The binder covers a mostly helical patch on the Topo IIA-type catalytic domain of Arabidopsis thaliana SPO11-1, a meiotic recombination protein. Here two target helices and the neighbouring loops present leucines, valines and other nonpolar side chains, mixed with polar and charged ones.

The target sequence: SESTNLLQRIKDFTQSVVVDLAEGRSPKISINQFRNYCMNPEADCLCSSDKPKGQEIFTLKKEPQTYRIDMLLRVLLIVQQLLQENRHASKRDIYYMHPSAFKAQSIVDRAIGDICILFQCSRYNLNVVSVGNGL

The starting design, a helical minibinder of 92 residues: NMEAILILIFLNFNLNYAKKTRKELKLEDIPFLRLIIIAARRAIRKFKKEAKEEEDEEEKELLEDIVEDLKDIIEEAKELIEEVKEAEKAKQ

Here is the predicted structure of the unmutated complex.
């Protein structure tokens, strides 16, 4: 199924990092860069907001990009649990699981977007829905 | 400290997956469980050294907490390895 395939892809991704770490290498993580000019204040912008504009490689070294990877991995862990347990959550539900760690809803939203780009899937494939349980 | 947190998250990610599939683990899965242990041991050595040299007490405590979490990961991985070995031994 798509859920089983996605869980395997998540496993493959994280296992490659473990191999690098066990062999004393610094892992490299490739994420397609997304750029959206429509988020700018100019009103006459025409852009394709869903297409990646290139590829960005992140490392685990002490670079400004490590915070973005940290947030991505924290959300990815939650998504893994949702997929394994066949549960669903909204972006807001995810934020409230660790509000001090995420600090702002926009951080969770960006992390989900990064994950969708990394695994070339939709938010709904991650069991992240528009409406939470409402409780 | 971000590198330490990321390493811990990656290792936990893989250990948690193995734990959820523990009934399906086979002898051929043991080498990867050993890689988790090796990676955790390398990280412990590195972060123990960094903790000794760290002047910020909050950062030092974070590193020491991460080292303890890494030790727990090693013990859990060892337990899974032994469970796989015992399960295979019982089939023989």

All structures and changes in binding described here are computed predictions, not measurements. Each mutation is made in the binder, on the running best, which at first is the starting design.

Glu3→Phe is predicted to be tolerated, with no clear gain. In the binder's first helix, glutamate only grazes target Leu60, whereas phenylalanine rests against it. Binder Leu6 and Phe10 lose that same leucine, so the mutation may simply trade contacts. Glu3 stays.

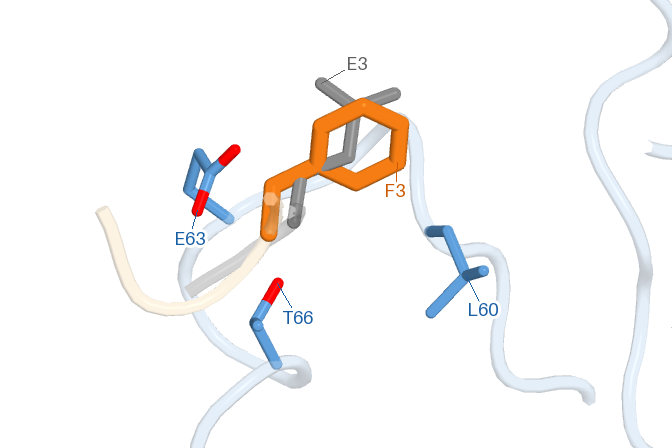
Glu3→Phe, with the old side chain in gray, the new one in orange, and target Leu60, Glu63 and Thr66 in blue. In every panel, a dashed line is a polar contact in that particular model; the text counts only contacts that most of the models share.

Phe10→Met probably ranks lower and is not kept. The ring, also on the first helix, lies among target Phe13, Val17, Ile29, Leu60 and Leu73. Methionine retains Val17 and Leu73 and adds Thr14 but loses the rest, suggesting that a slender chain fills this hydrophobic hollow less well.

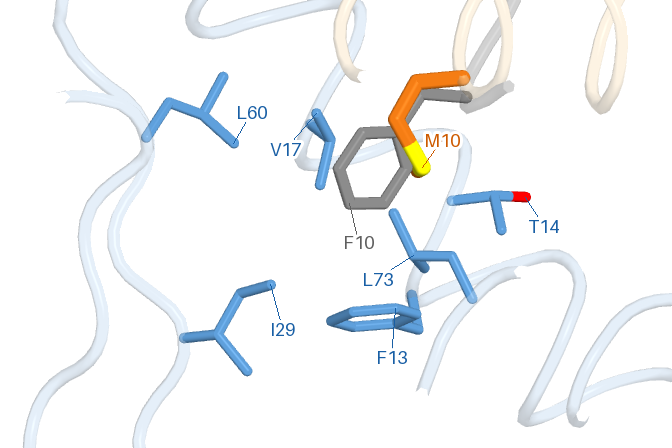
Phe10→Met among target Phe13, Val17, Ile29, Leu60 and Leu73.

Phe10→Thr is predicted to impair binding. The short, partly polar threonine reaches only target Val17 and Leu21. As with methionine, the likely cost is the loss of a broad nonpolar surface, and Phe10 remains.

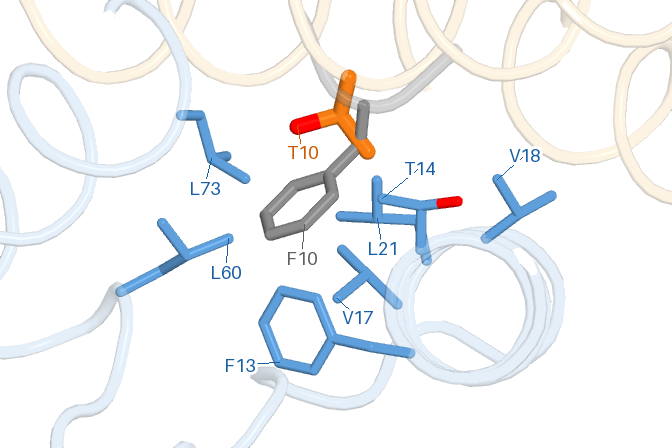
Phe10→Thr with target Phe13, Val17, Leu21, Leu60 and Leu73.

Arg42→Phe is predicted to destabilize the complex severely. From the binder's second helix, arginine lies against target Ala22 and Gly24 and hydrogen-bonds to the Ala22 backbone. A phenyl ring cannot make that bond, which may be the cause, but the mutant cannot be placed reliably on the target.

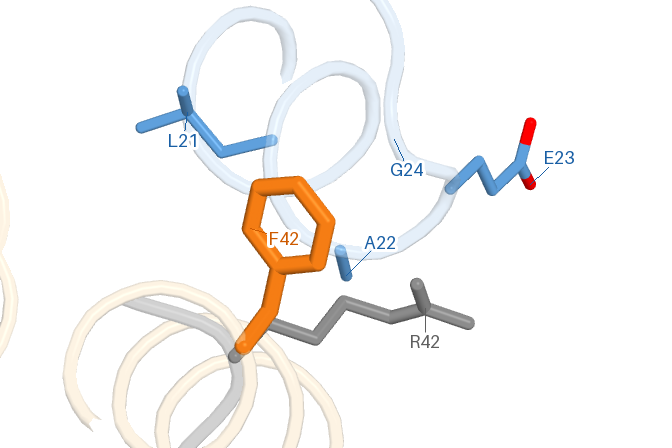
Arg42→Phe near target Leu21, Ala22, Glu23 and Gly24.

Phe13→Thr ranks level with the running best, which stays in place. This first-helix ring touches target Ile10, Thr14, Leu76 and Leu77, while threonine keeps only Leu77. Giving up so much contact at no clear cost suggests that the ring brings little net benefit.

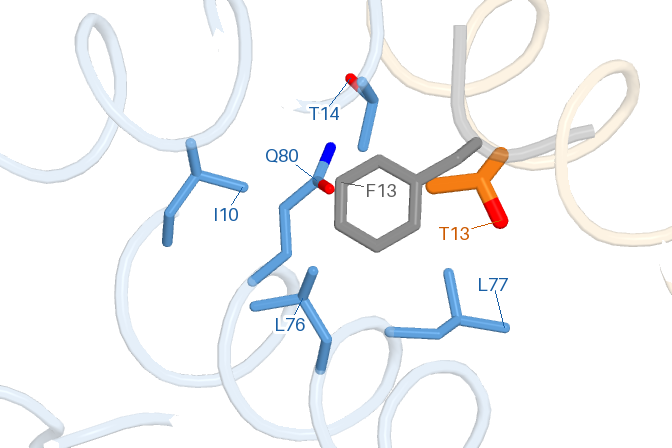
Phe13→Thr beside target Ile10, Thr14, Leu76 and Leu77.

Phe13→Leu is predicted to improve binding and becomes the running best. Leucine lets go of target Ile10 but holds Thr14, Leu76 and Leu77. It also meets target Gln80, which hydrogen-bonds to its backbone. Leucine may fit between the target helices more comfortably than the ring, while offering nonpolar surface that threonine lacks.

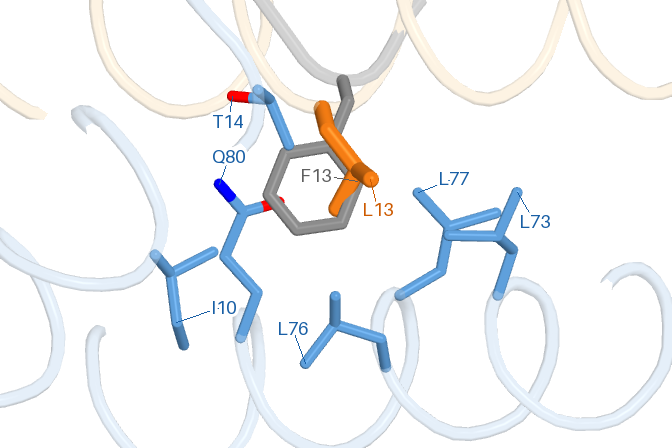
Phe13→Leu with target Ile10, Thr14, Leu76, Leu77 and Gln80.

Ile36→Trp gives a poorer predicted binder and is dropped. Isoleucine, on the second helix, scarcely reaches target Val18. Tryptophan does press on it, but the binder shifts and its Ile9 loses target Leu73. The large indole may need more room than this site offers.

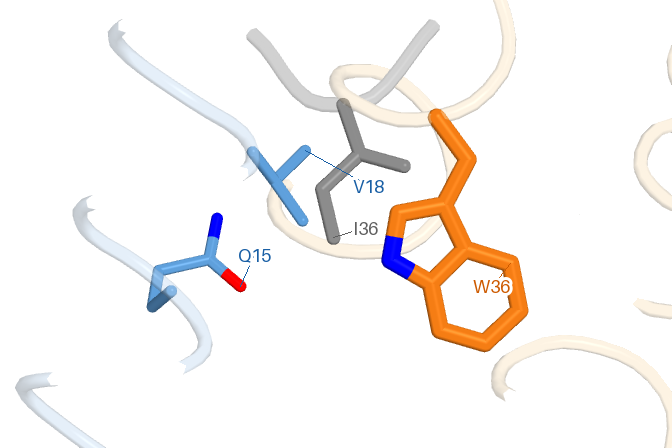
Ile36→Trp beside target Gln15 and Val18.

Tyr17→Ser leaves predicted binding about the same and is not adopted. On the first helix, tyrosine touches target Leu7 and Lys11 and hydrogen-bonds to Gln8, whereas serine makes hardly any contact. A new salt bridge between binder Lys20 and target Glu85 may help offset the loss.

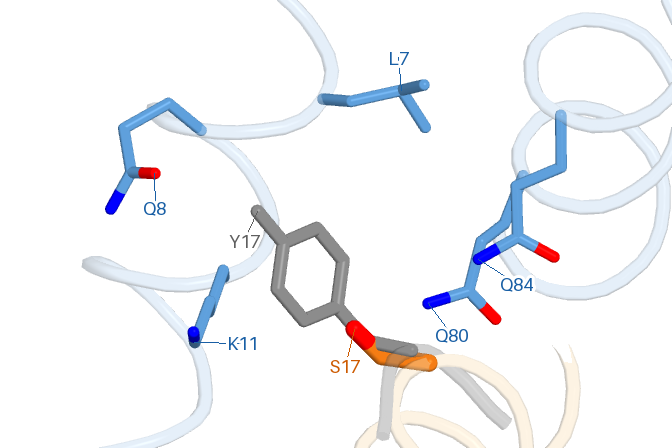
Tyr17→Ser with target Leu7, Gln8, Lys11, Gln80 and Gln84.

Met2→Glu is predicted to stabilize the complex and joins Leu13 in the running best. At the start of the first helix, methionine contacts target Thr66 and Asp70. Glutamate keeps Thr66 but brings its negative charge close to Asp70, which should repel it. The contacts do not explain this gain.

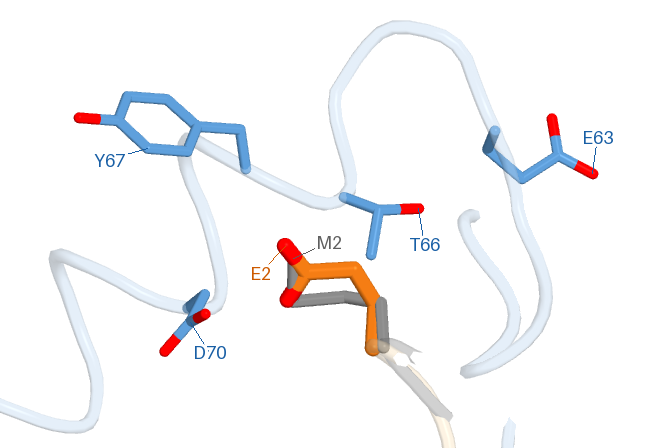
Met2→Glu near target Glu63, Thr66, Tyr67 and Asp70.

Ile36→Phe ranks higher and is carried forward with Glu2 and Leu13. Phenylalanine turns a glancing touch on target Val18 into proper packing, while binder Leu11 moves from Val18 to target Leu21 and binder Asn16 settles against target Gln80. A single ring seems large enough to close the gap without displacing the binder as tryptophan does.

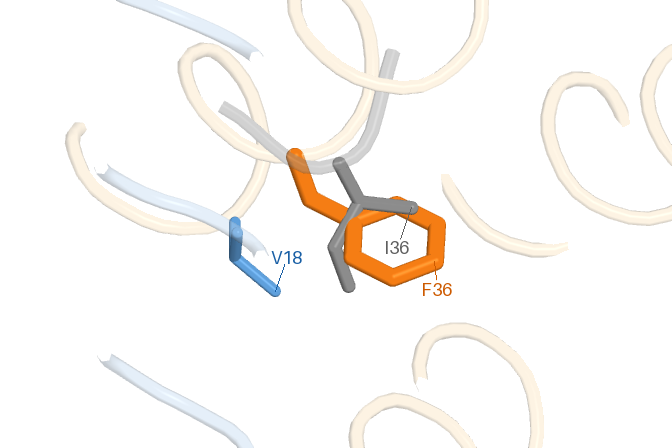
Ile36→Phe beside target Val18.

Asn16→Arg is predicted to be very damaging. The first-helix asparagine hydrogen-bonds to target Gln80. Arginine still touches Gln80 but bonds to the backbone of target Leu77 instead, and contacts change along the helix. A short, neutral amide may suit this spot better than a long, charged chain.

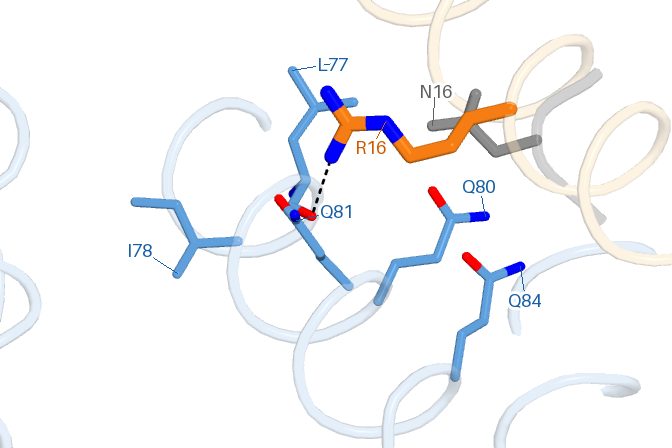
Asn16→Arg with target Leu77, Gln80, Gln81 and Gln84.

Asn14→Ala ranks far below the running best. In the first helix, asparagine hydrogen-bonds to target Thr14 and leans on Val18, and alanine is almost out of reach of both. A new salt bridge from binder Glu3 to target Lys61 apparently cannot make up for the missing bond and packing.

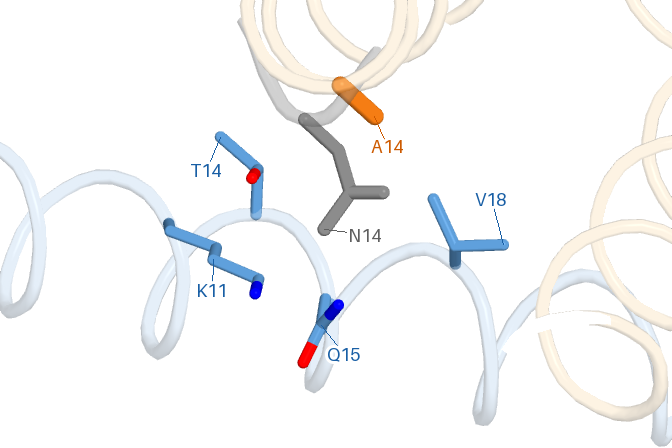
Asn14→Ala near target Lys11, Thr14, Gln15 and Val18.

Leu35→Phe yields a much poorer predicted binder. Leucine, on the second helix, sits against target Val19 and Ala22. The rigid ring may be too bulky there, although with no dependable structure for the mutant complex this remains a guess.

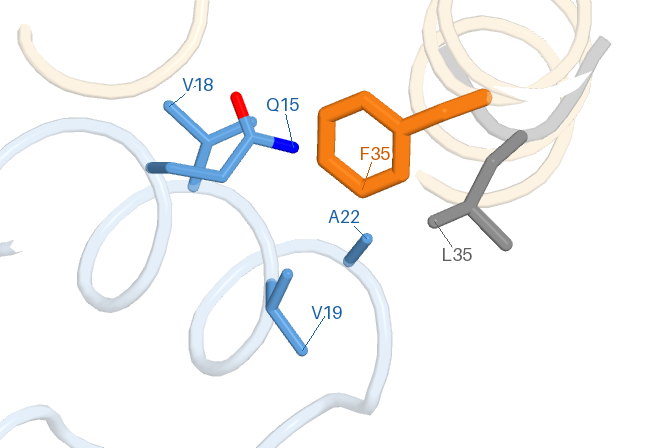
Leu35→Phe with target Gln15, Val18, Val19 and Ala22, the earlier binder superimposed on the mutant.

Asn16→Tyr is predicted to impair binding greatly. The mutant's position on the target is uncertain, so we cannot say what replaces the asparagine's hydrogen bond to target Gln80. Taken with arginine, the result suggests that this position accommodates large side chains poorly.

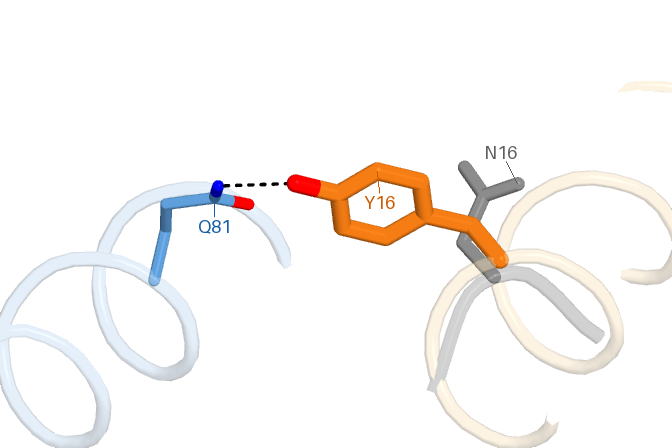
Asn16→Tyr with target Gln81, the earlier binder overlaid on the mutant.

Tyr17→Asn is predicted to destabilize the complex. The tyrosine's contacts with target Leu7, Gln8 and Lys11 disappear. Asparagine instead touches target Gln81 and hydrogen-bonds to the Leu77 backbone, and the binder shifts. Since serine is tolerated in an earlier running best, the cost may come from this rearrangement more than from losing the ring.

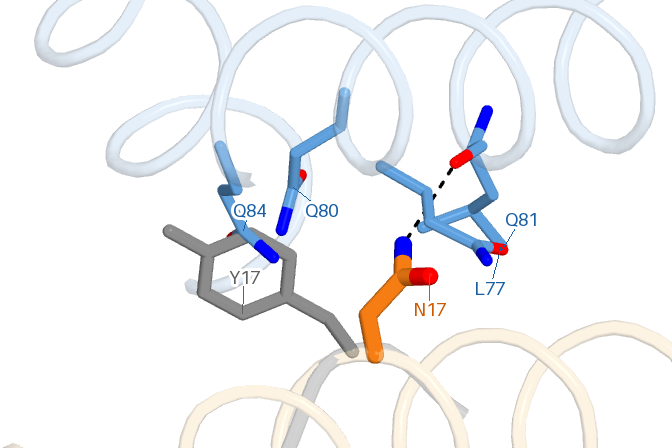
Tyr17→Asn with target Leu77, Gln80, Gln81 and Gln84, the earlier binder superimposed on the mutant.

Leu13→Tyr is predicted to be highly damaging. Tyrosine keeps target Thr14, Leu76 and Leu77 and adds Leu73, but both the packing and the backbone hydrogen bond with target Gln80 are gone. Phenylalanine and threonine lack these too, so there may be a further penalty for placing a bulky, hydroxyl-tipped ring among leucines.

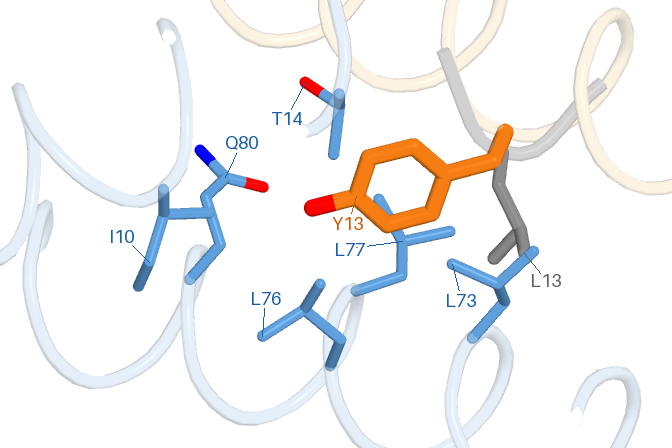
Leu13→Tyr among target Thr14, Leu73, Leu76, Leu77 and Gln80.

The best design overall is Met2→Glu/Phe13→Leu/Ile36→Phe. It ranks far above the starting design, and its interface is predicted with confidence.

Its sequence: NEEAILILIFLNLNLNYAKKTRKELKLEDIPFLRLFIIAARRAIRKFKKEAKEEEDEEEKELLEDIVEDLKDIIEEAKELIEEVKEAEKAKQ

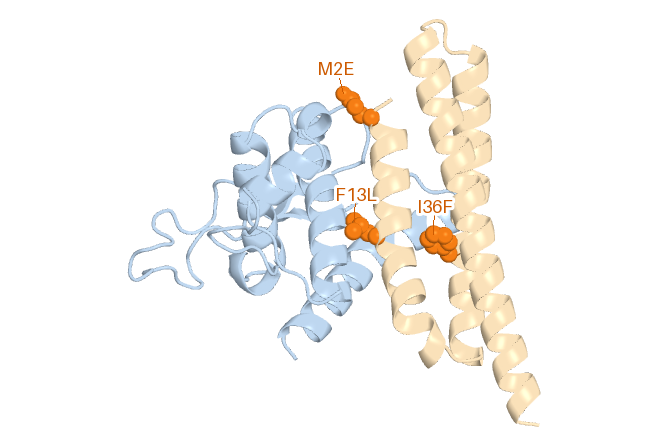
The final complex, with the target in pale blue, the binder in pale orange, and binder Glu2, Leu13 and Phe36 as orange spheres.

Against this target, the predictions favor a binder whose first helix presents a closely fitted nonpolar face. Binder position 10 prefers phenylalanine to methionine or threonine in the hollow around target Phe13, Val17 and Leu73, and position 13 prefers leucine against target Leu76 and Leu77. On the second helix, binder Leu35 and Phe36 cover target Val18, Val19 and Ala22. Glutamate is favored over methionine at binder position 2, for no evident structural reason.

Around this packing, the predictions favor keeping the hydrogen-bonding side chains: binder Asn14 for target Thr14, binder Asn16 for target Gln80, and binder Arg42 for the backbone of target Ala22. Binder position 3 tolerates phenylalanine, and position 17 tolerates serine but not asparagine. Extra bulk needs care: tyrosine at 13, arginine or tyrosine at 16, phenylalanine at 35 and tryptophan at 36 are all predicted to impair binding.